# A nanobody on the strands of an archaeal DUF3850 protein

The surface this nanobody covers is made mostly of beta strands, with hydrophobic side chains in the middle and charged ones around them. It belongs to a DUF3850 domain-containing protein from an archaeon. Every structure and binding outcome here comes from prediction, and none from experiment.

Target: MIIHELKTVNPYFNDIWNRIKNFDVRLNDRDFKVNDYVLLREFDPTTLNKYLFREILCRIYYIFKDSKFLKKNIIIIGIHIIEKVRLK

Starting nanobody: QVQLQESGGGLVQPGGSLRLSCAASGSISRILITGWYRQTPGNQRELVATIDFDDIIEYADSLKGRFTISRENAENTVYLQMNSLKPEDTAIYYCKYKARPRGRLYRDYWGQGTQVTVSS

Predicted structure:
């Protein structure tokens, strides 16, 4: 079991923070496994190009990949929130 | 700051048992994953076992059934019970914590290592 640190941009970060969505869609660029952790780090890729002040620790409970309904190398991970953190 | 202290290693005869312990001290906000690794000279550290905060456990396939990992939350301590020890289990055993100190990001913390020697 490992922690995957992931840059997560809005509105998707905020939707997970507010418990509106419980999944994340991204490139399958590492070995995601059920029961691994993801640390979602709020990130502004445009104006600031830096991390902001919120994080969400989640556990992966579901993995959907390698399907004809997805573009190549796209993964969907189902996540449960363990802890929400404000750094400032 | 997080510090780890390992104990319980030593010399044991084949077929014997040892119980390793590793206690974490310092200002710790959350311990997420704890585990044991071992290393022989000239080789990389290899996984022995991990346990997370939800008590989900992983063992190296070759060690399943002989080794048992457990933890005690009140003391921030993780244990490795090693039974039916064989000479090939001779190694330095390291505990590892993946933990968040207060006001910090998650980091890996390693113990100093404890020698386990299995020989007649």
């Amino acid at each position: 079991m490992i922690i995957h640190e992931l840059k997560t941009v809005n509105p998707y970060f905020n939707d997970i923070w507010n418990r509106i969505k419980n999944f994340d869609v991204r490139l399958n660029d590492r070995d995601f496994k059920v029961n691994d952790y993801v640390l979602l780090r709020e990130f502004d890729p445009t104006t600031l190009n830096k991390y902001l002040f919120r994080e969400i620790l989640c556990r992966i409970y579901y993995i959907f990949k390698d399907s004809k309904f997805l573009k190549k190398n796209i993964i969907i991970i189902g996540i449960h929130i363990i802890e929400k953190v404000r750094l400032k | 700051q997080v510090q780890l202290q390992e104990s319980g290693g030593g010399l044991v005869q084949p077929g014997g048992s040892l119980r390793l312990s590793c206690a974490a001290s310092g200002s710790i906000s959350r311990i997420l994953i704890t585990g044991w690794y071992r290393q022989t000279p000239g080789n990389q550290r290899e996984l022995v076992a991990t346990i997370d905060f939800d008590d989900i456990i992983e063992y190296a396939d070759s060690l399943k059934g002989r080794f048992t990992i457990s933890r005690e939350n009140a003391e921030n301590t993780v244990y490795l019970q090693m039974n039916s020890l064989k000479p090939e289990d001779t190694a330095i055993y390291y505990c590892k914590y993946k933990a968040r100190p207060r006001g910090r990001l998650y980091r890996d913390y390693w113990g100093q290592g404890t020698q386990v020697t299995v020989s007649s």

Numbering runs sequentially along each chain, without an antibody scheme. The target's I3, Y37, L39, L57, I82 and V85 form the hydrophobic patch, bordered by R41, E55, R59 and E83, with M1 and L87 in loops. Mutations are always in the binder. Each variant is compared with the reference, the best design so far, which is initially the starting nanobody.

## Across the binding loops

The first variant is R30H/F53Y/R100L/Y106H. Binder R30 and R100 form salt bridges with target E83 and E55, respectively, and R100 also touches V85. Binder F53 rests on I82, while Y106 lies against L57 and hydrogen-bonds to E83.

Should the binder carry these mutations, its predicted affinity falls. No reliable pose emerges. Removing both arginines from beside the target's glutamates is a plausible cause, but the mutations cannot be judged separately.

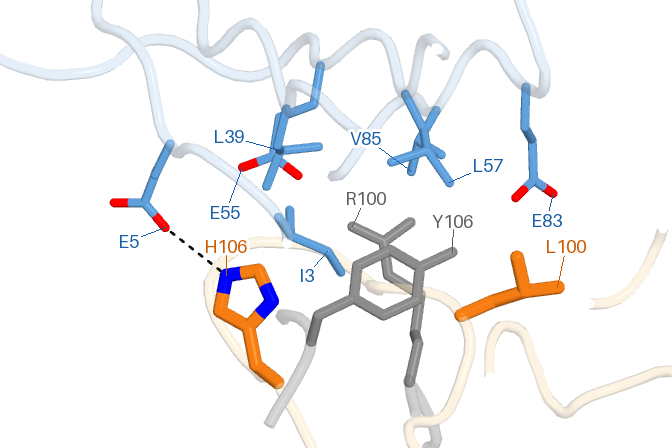
Y106H and R100L near target E55, L57, E83 and V85, with old side chains gray, new ones orange and target residues blue. The close-ups each come from a single predicted structure, whose polar contacts are dashed; the text follows the consensus of the predictions, so the two can differ.

Next comes L32N/I33Y/F53E/D54W. In CDR1, L32 touches target I3, Y37 and L57, and I33 touches M1, I2 and Y37. In CDR2, F53 covers I82 and D54 pairs with target R59.

Against the reference, this set likely loses on binding. Its placement is uncertain. It puts polar groups on hydrophobic surface and replaces a salt-bridging acid with a bulky ring, and either could be costly.

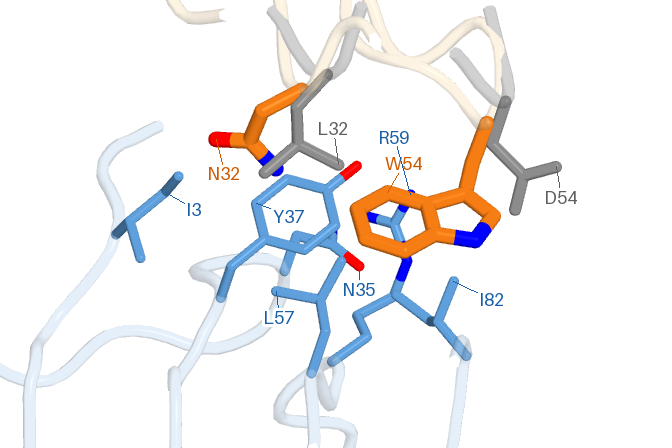
L32N and D54W, laid onto the earlier design's pose, with target I3, Y37, L57 and R59.

## CDR1 over the hydrophobic patch

L32I changes only the branching of the side chain that meets target I3, Y37 and L57.

In the model, the L32I variant looks like a better binder, and it becomes the reference. Isoleucine keeps the same partners, while contacts appear elsewhere: binder I33 reaches target I3, K98 forms a salt bridge with E5, and L105 settles against E55. Branching closer to the backbone may subtly adjust how the nanobody sits.

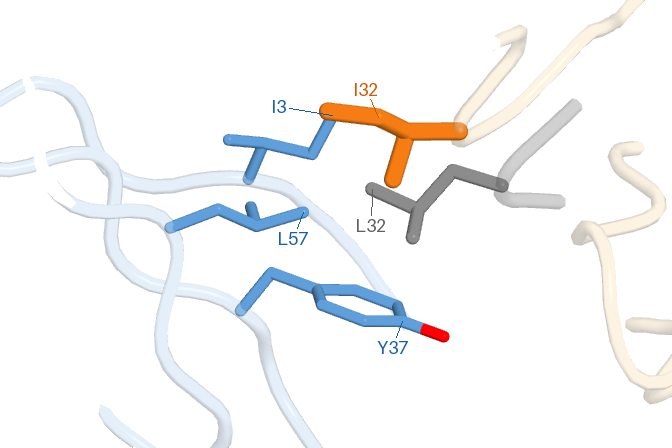
L32I with target I3, Y37 and L57.

I33W enlarges the neighboring residue, which now rests on target I3.

The thing to know about I33W is that it is predicted to weaken the interaction. The model cannot place this variant with confidence. Tryptophan may simply be too large to fit comfortably here.

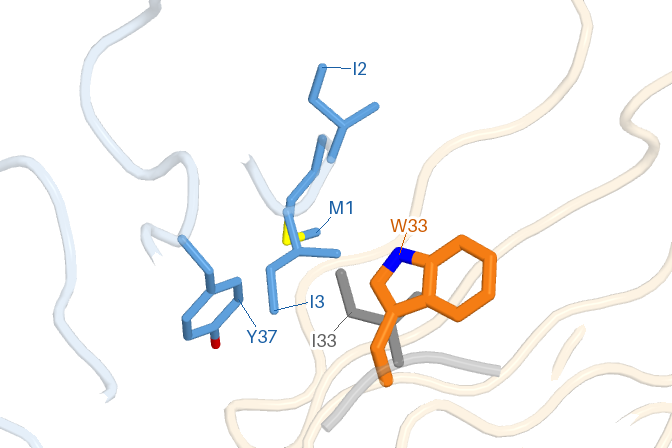
I33W with target M1, I2, I3 and Y37.

## The charged border

I56R puts a long, positive side chain where CDR2's isoleucine touches target M1.

With this mutation, affinity is expected to hold steady, so the reference stays. Arginine still touches M1 and hydrogen-bonds to target N35, including its backbone, but it also approaches the positive R59. Attraction and repulsion may roughly cancel.

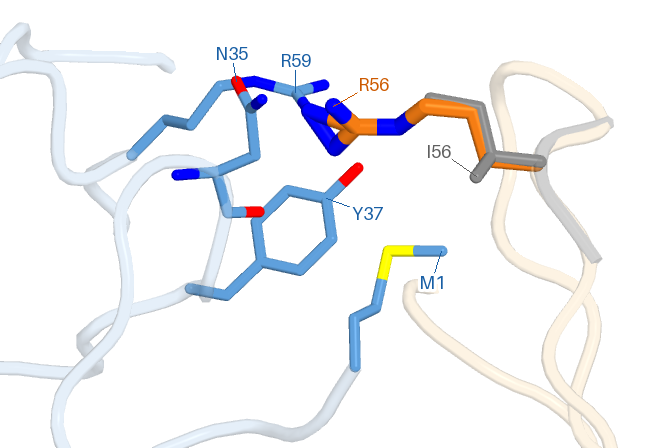
I56R with target M1, N35, Y37 and R59.

R107S shortens a CDR3 arginine that forms a salt bridge with target E55 and lies close to target R41.

R107S likely ties with the reference on binding and is not kept. Serine makes no lasting target contact. Losing the bridge along with the nearby like charge appears to be an even trade.

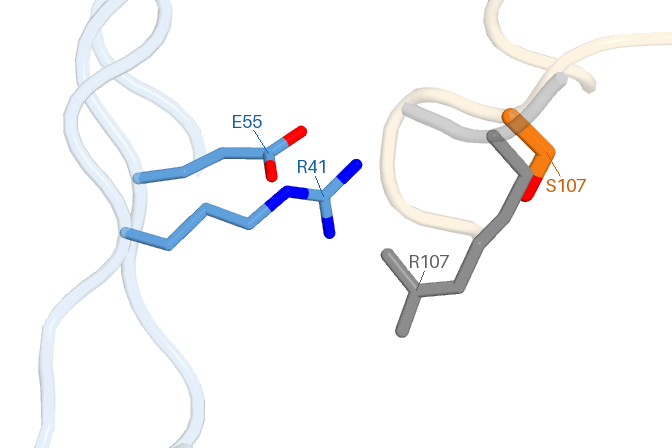
R107S with target R41 and E55.

D52Y replaces a CDR2 aspartate that touches target M1 and Y37, hydrogen-bonds to Y37 and pairs with R59.

The D52Y variant looks like a worse binder in the prediction, and no dependable pose is found. A large ring probably crowds a spot where a short side chain can reach the hydroxyl of Y37.

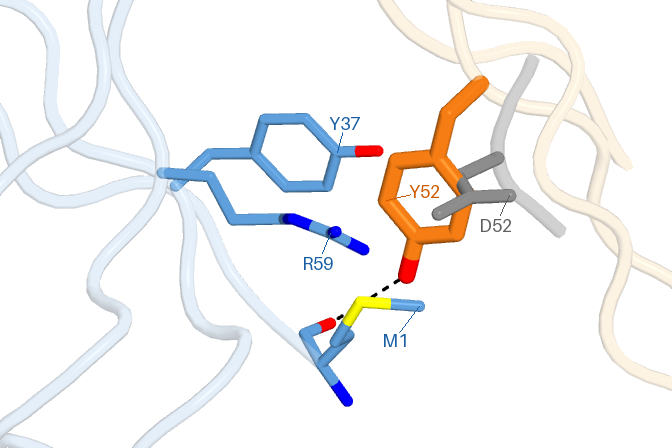
D52Y with target M1, Y37 and R59.

## CDR3 along the target's last strand

R100S trims an arginine that, in the current reference, pairs with target E83 and lies against V85.

This mutation is predicted to weaken the interaction greatly, leaving the pose unresolved. Serine supplies neither the charge nor the long hydrocarbon stem, so both contacts are presumably lost. Unlike R107, this arginine seems essential to the fit.

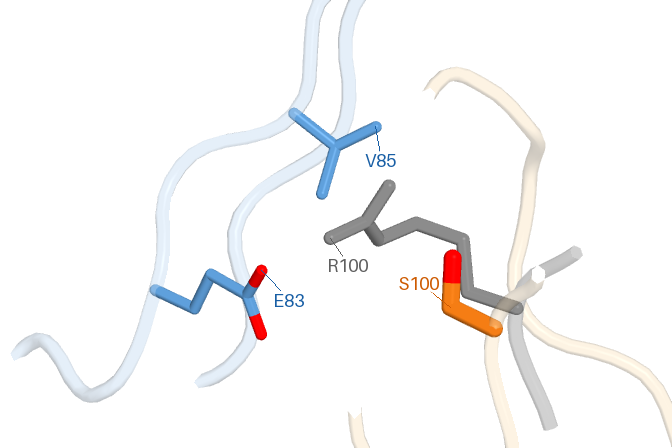
R100S with target E83 and V85.

G103R adds a side chain where glycine only grazes target L87.

Should the binder carry G103R, its computed affinity drops. Arginine merely brushes target R86, L87 and K88. Binder R30 gains packing on E83, but K98 loses its bridge to E5 and L105 leaves E55 and V85. The loop may need glycine's flexibility, or the new charge may be unwelcome beside a basic tail.

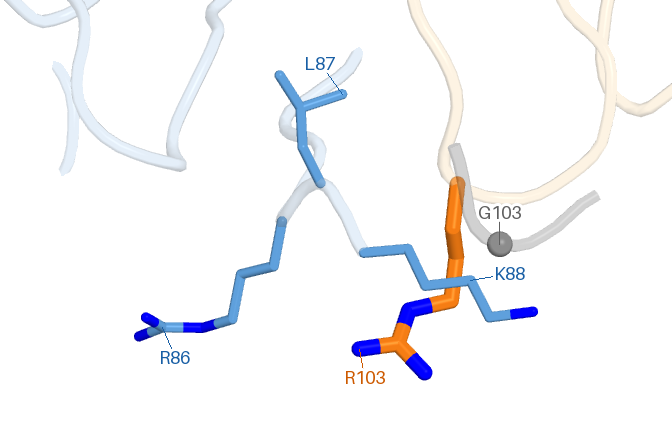
G103R with target R86, L87 and K88.

R100L/G103L/L105V/Y106T revisits both positions and adds two more. R100 meets target E83 and V85, G103 skims L87, and L105 covers E55, V85 and L87. Y106 spans L39, L57 and V85, with hydrogen bonds to E83 and, through the backbone, E55.

Against the reference, this set likely loses by a wide margin. No credible pose results. Losing R100 could be enough, given the serine result, and shrinking L105 and Y106 probably removes packing too.

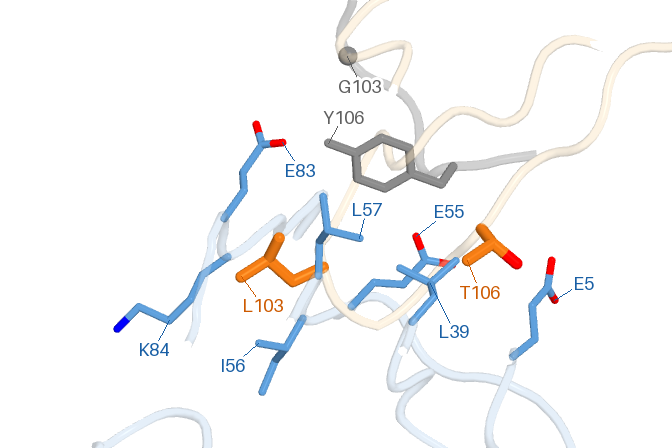
Y106T and G103L, laid onto the earlier design's pose, with target L39, E55, L57 and E83.

## CDR2 and the flanks of CDR3

D54E/I56R/K98F/D108N alters both loops. Binder D54 pairs with target R59, and I56 touches M1. K98 lies on target I3 and bridges to E5, while D108 sits near that same acid.

The modelled variant looks like a far better binder, and all four mutations enter the reference. E54 keeps the bridge to R59, and R56 packs against M1 and R59 despite the like charge. F98 gives up the E5 bridge but spreads over I3, L39 and L57. N108 lightly touches I3 and no longer repels E5. Elsewhere, binder Y106 gains packing on E83 and I32 releases I3.

An aromatic ring filling out the hydrophobic patch is an appealing explanation, as is the relief of repulsion. Neither is isolated, and I56R alone made no clear difference.

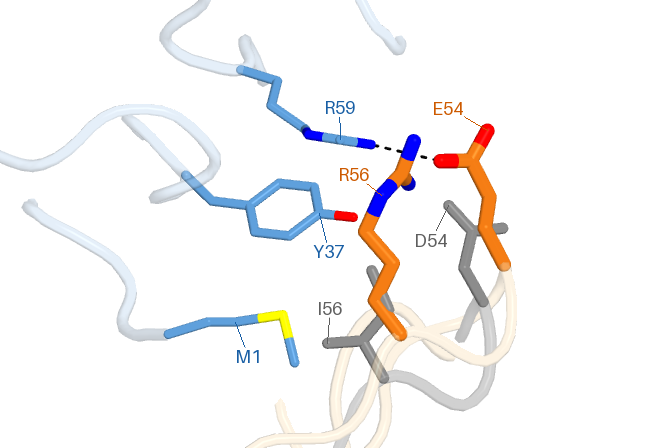
I56R and D54E with target M1, Y37 and R59.

Y106W enlarges the ring that covers target L39, L57, E83 and V85 and hydrogen-bonds to E83 and E55.

Y106W is predicted to leave the strength of the interaction essentially alone, so tyrosine stays. Tryptophan loses the E83 hydrogen bond and the V85 contact, but keeps the backbone bond to E55 and adds packing there. A broad aromatic face may matter more than the hydroxyl.

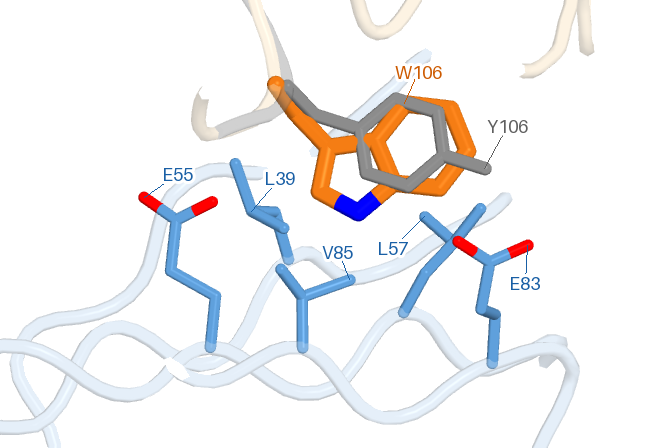
Y106W with target L39, E55, L57, E83 and V85.

## Around the target's Y37

In I32E/I33L/T50P/R56H, the outgoing I32 touches target Y37 and L57, and I33 touches I3 and Y37. T50 barely reaches M1, while R56 lies against M1 and R59.

With these mutations, predicted affinity falls steeply. E32 keeps its neighbors and hydrogen-bonds to Y37, L33 adds M1 and I2, and P50 and H56 both touch M1. However, binder R30 loses its bridge to E83, D52 its bond to Y37, and F53 its packing on Y37. An acid on the hydrophobic patch or a proline distorting the binder's strand could outweigh the new contacts.

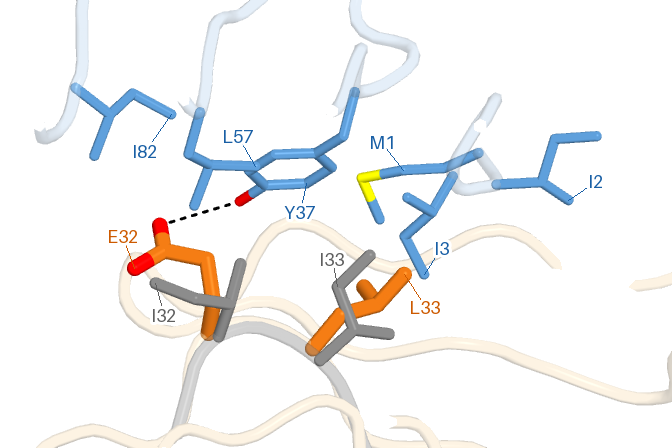
I33L and I32E with target M1, I3, Y37 and L57.

R30K/I32L/D52S/R104S makes chemically modest changes. R30 pairs with target E83, I32 touches Y37 and L57, D52 packs on M1 and bonds to Y37, and R104 skims V85 and L87.

The combination likely loses heavily to the reference. K30 only brushes L57, I82 and E83, with no salt bridge. L32 regains I3, while S52 and S104 keep their predecessors' contacts. Binder E54 gains a bond to Y37, but F98 leaves L57 and Y106 leaves V85. The lost bridge and the reversal of L32I are both suspects.

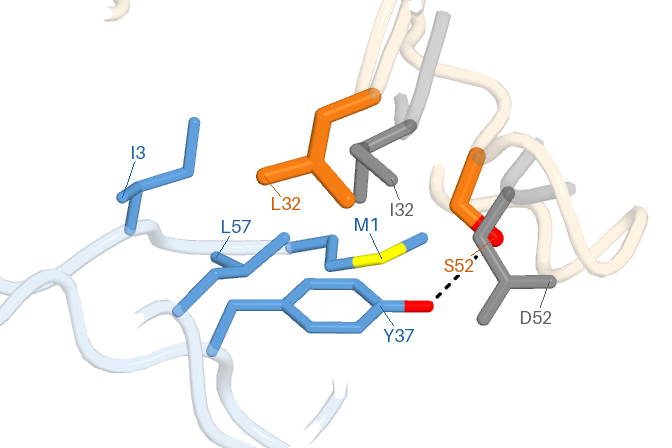
I32L and D52S with target M1, I3, Y37 and L57.

I32Y/I33W/F53Y/L105H places a new ring at each position. Beforehand, I32 and I33 together cover target I3, Y37 and L57. Binder F53 covers Y37 and I82, and L105 covers E55, V85 and L87.

This variant looks like a much worse binder in the model. Y32 leaves Y37 and hydrogen-bonds to E83, W33 bonds to the M1 backbone, and Y53 keeps its partners. H105 leaves V85 and bonds to the backbone of the target's own F53. Binder R30 and R107 lose their salt bridges. Extra bulk in CDR1 may unsettle the fit, consistent with I33W alone.

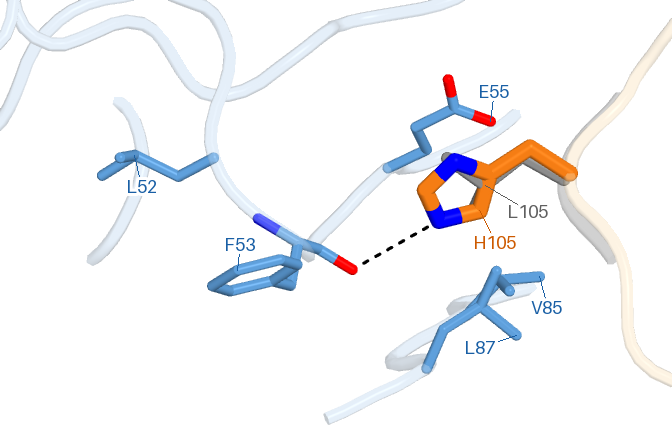
L105H with target L52, F53, E55, V85 and L87.

## The outer edges

S29A removes a hydroxyl from a CDR1 residue with no steady target contact.

The mutation is expected to leave binding about the same and is not kept. Alanine also stays clear of the target. Binder R107 loses its bridge to E55, for no evident local reason, which again suggests that this bridge is dispensable.

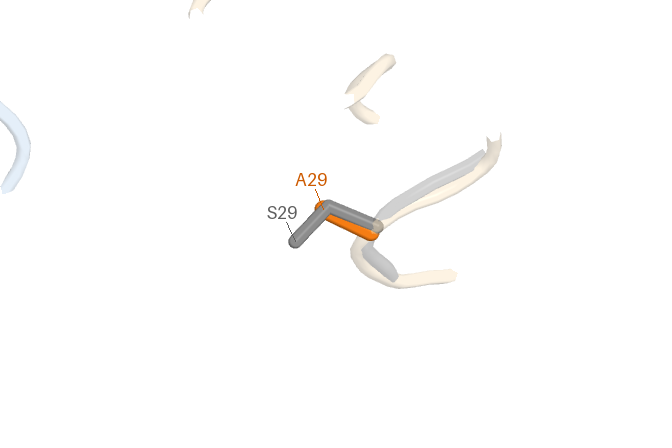
S29A, with no target residue close enough to be drawn.

E54P/R56L/E58Q/Y106W joins CDR2 changes to the tryptophan seen earlier. E54 pairs with target R59, R56 touches M1 and R59, and E58 packs on M1 and bonds to its backbone. Y106 spans L39, L57, E83 and V85.

Should the binder carry this set, its predicted affinity falls sharply. P54 hardly reaches R59, although binder D52 takes over the salt bridge. L56 touches M1 and N35, Q58 retains only the backbone bond, and W106 again loses V85 and the E83 hydrogen bond. Binder F53 comes away from Y37 and I82. Since Y106W alone was tolerated, the CDR2 changes are the likelier cause, perhaps through proline reshaping the loop.

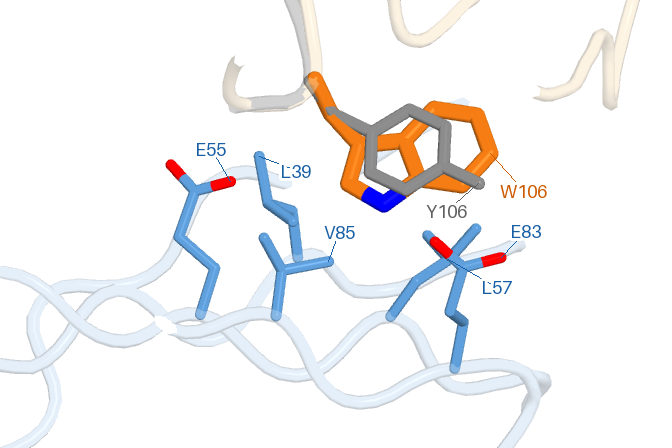
Y106W with target L39, E55, L57, E83 and V85.

## What this surface asks of a binder

The best design overall is L32I/D54E/I56R/K98F/D108N. It is predicted to bind far better than the starting nanobody, with moderate confidence in the modelled interface.

Final nanobody: QVQLQESGGGLVQPGGSLRLSCAASGSISRIIITGWYRQTPGNQRELVATIDFEDRIEYADSLKGRFTISRENAENTVYLQMNSLKPEDTAIYYCKYFARPRGRLYRNYWGQGTQVTVSS

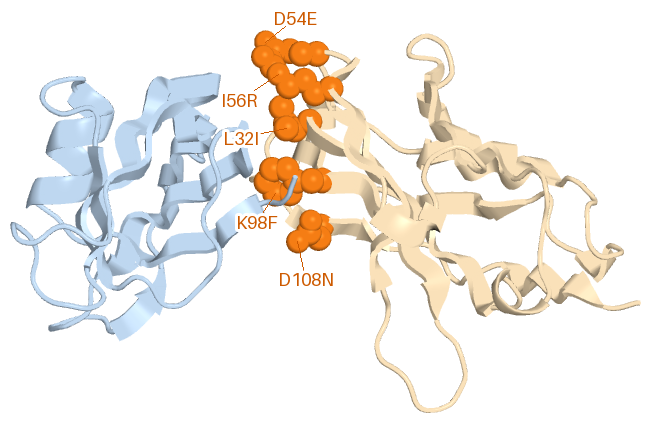
The final complex, with the target pale blue, the binder pale orange and side chains that differ from the start as orange spheres.

The predictions favor hydrophobic cover over the target's I3, Y37, L39, L57, I82 and V85. The binder supplies it with isoleucines at 32 and 33, phenylalanines at 53 and 98, leucine at 105, and tyrosine or tryptophan at 106. Around the border, they favor R100 facing target E83 and V85, a short hydrogen-bonding residue at 52 beside Y37, and an acid at 54 facing R59. R30 against E83 and a neutral residue at 108 also look useful, though, like the choices at 53, 54, 98 and 105, they are tested only in combinations.

Binder positions 29, 56 and 107 tolerate the single changes tried. The predictions argue against large rings at 33 or 52, arginine at 103 and removing R100, and more tentatively against polar side chains at 32 or proline around CDR2.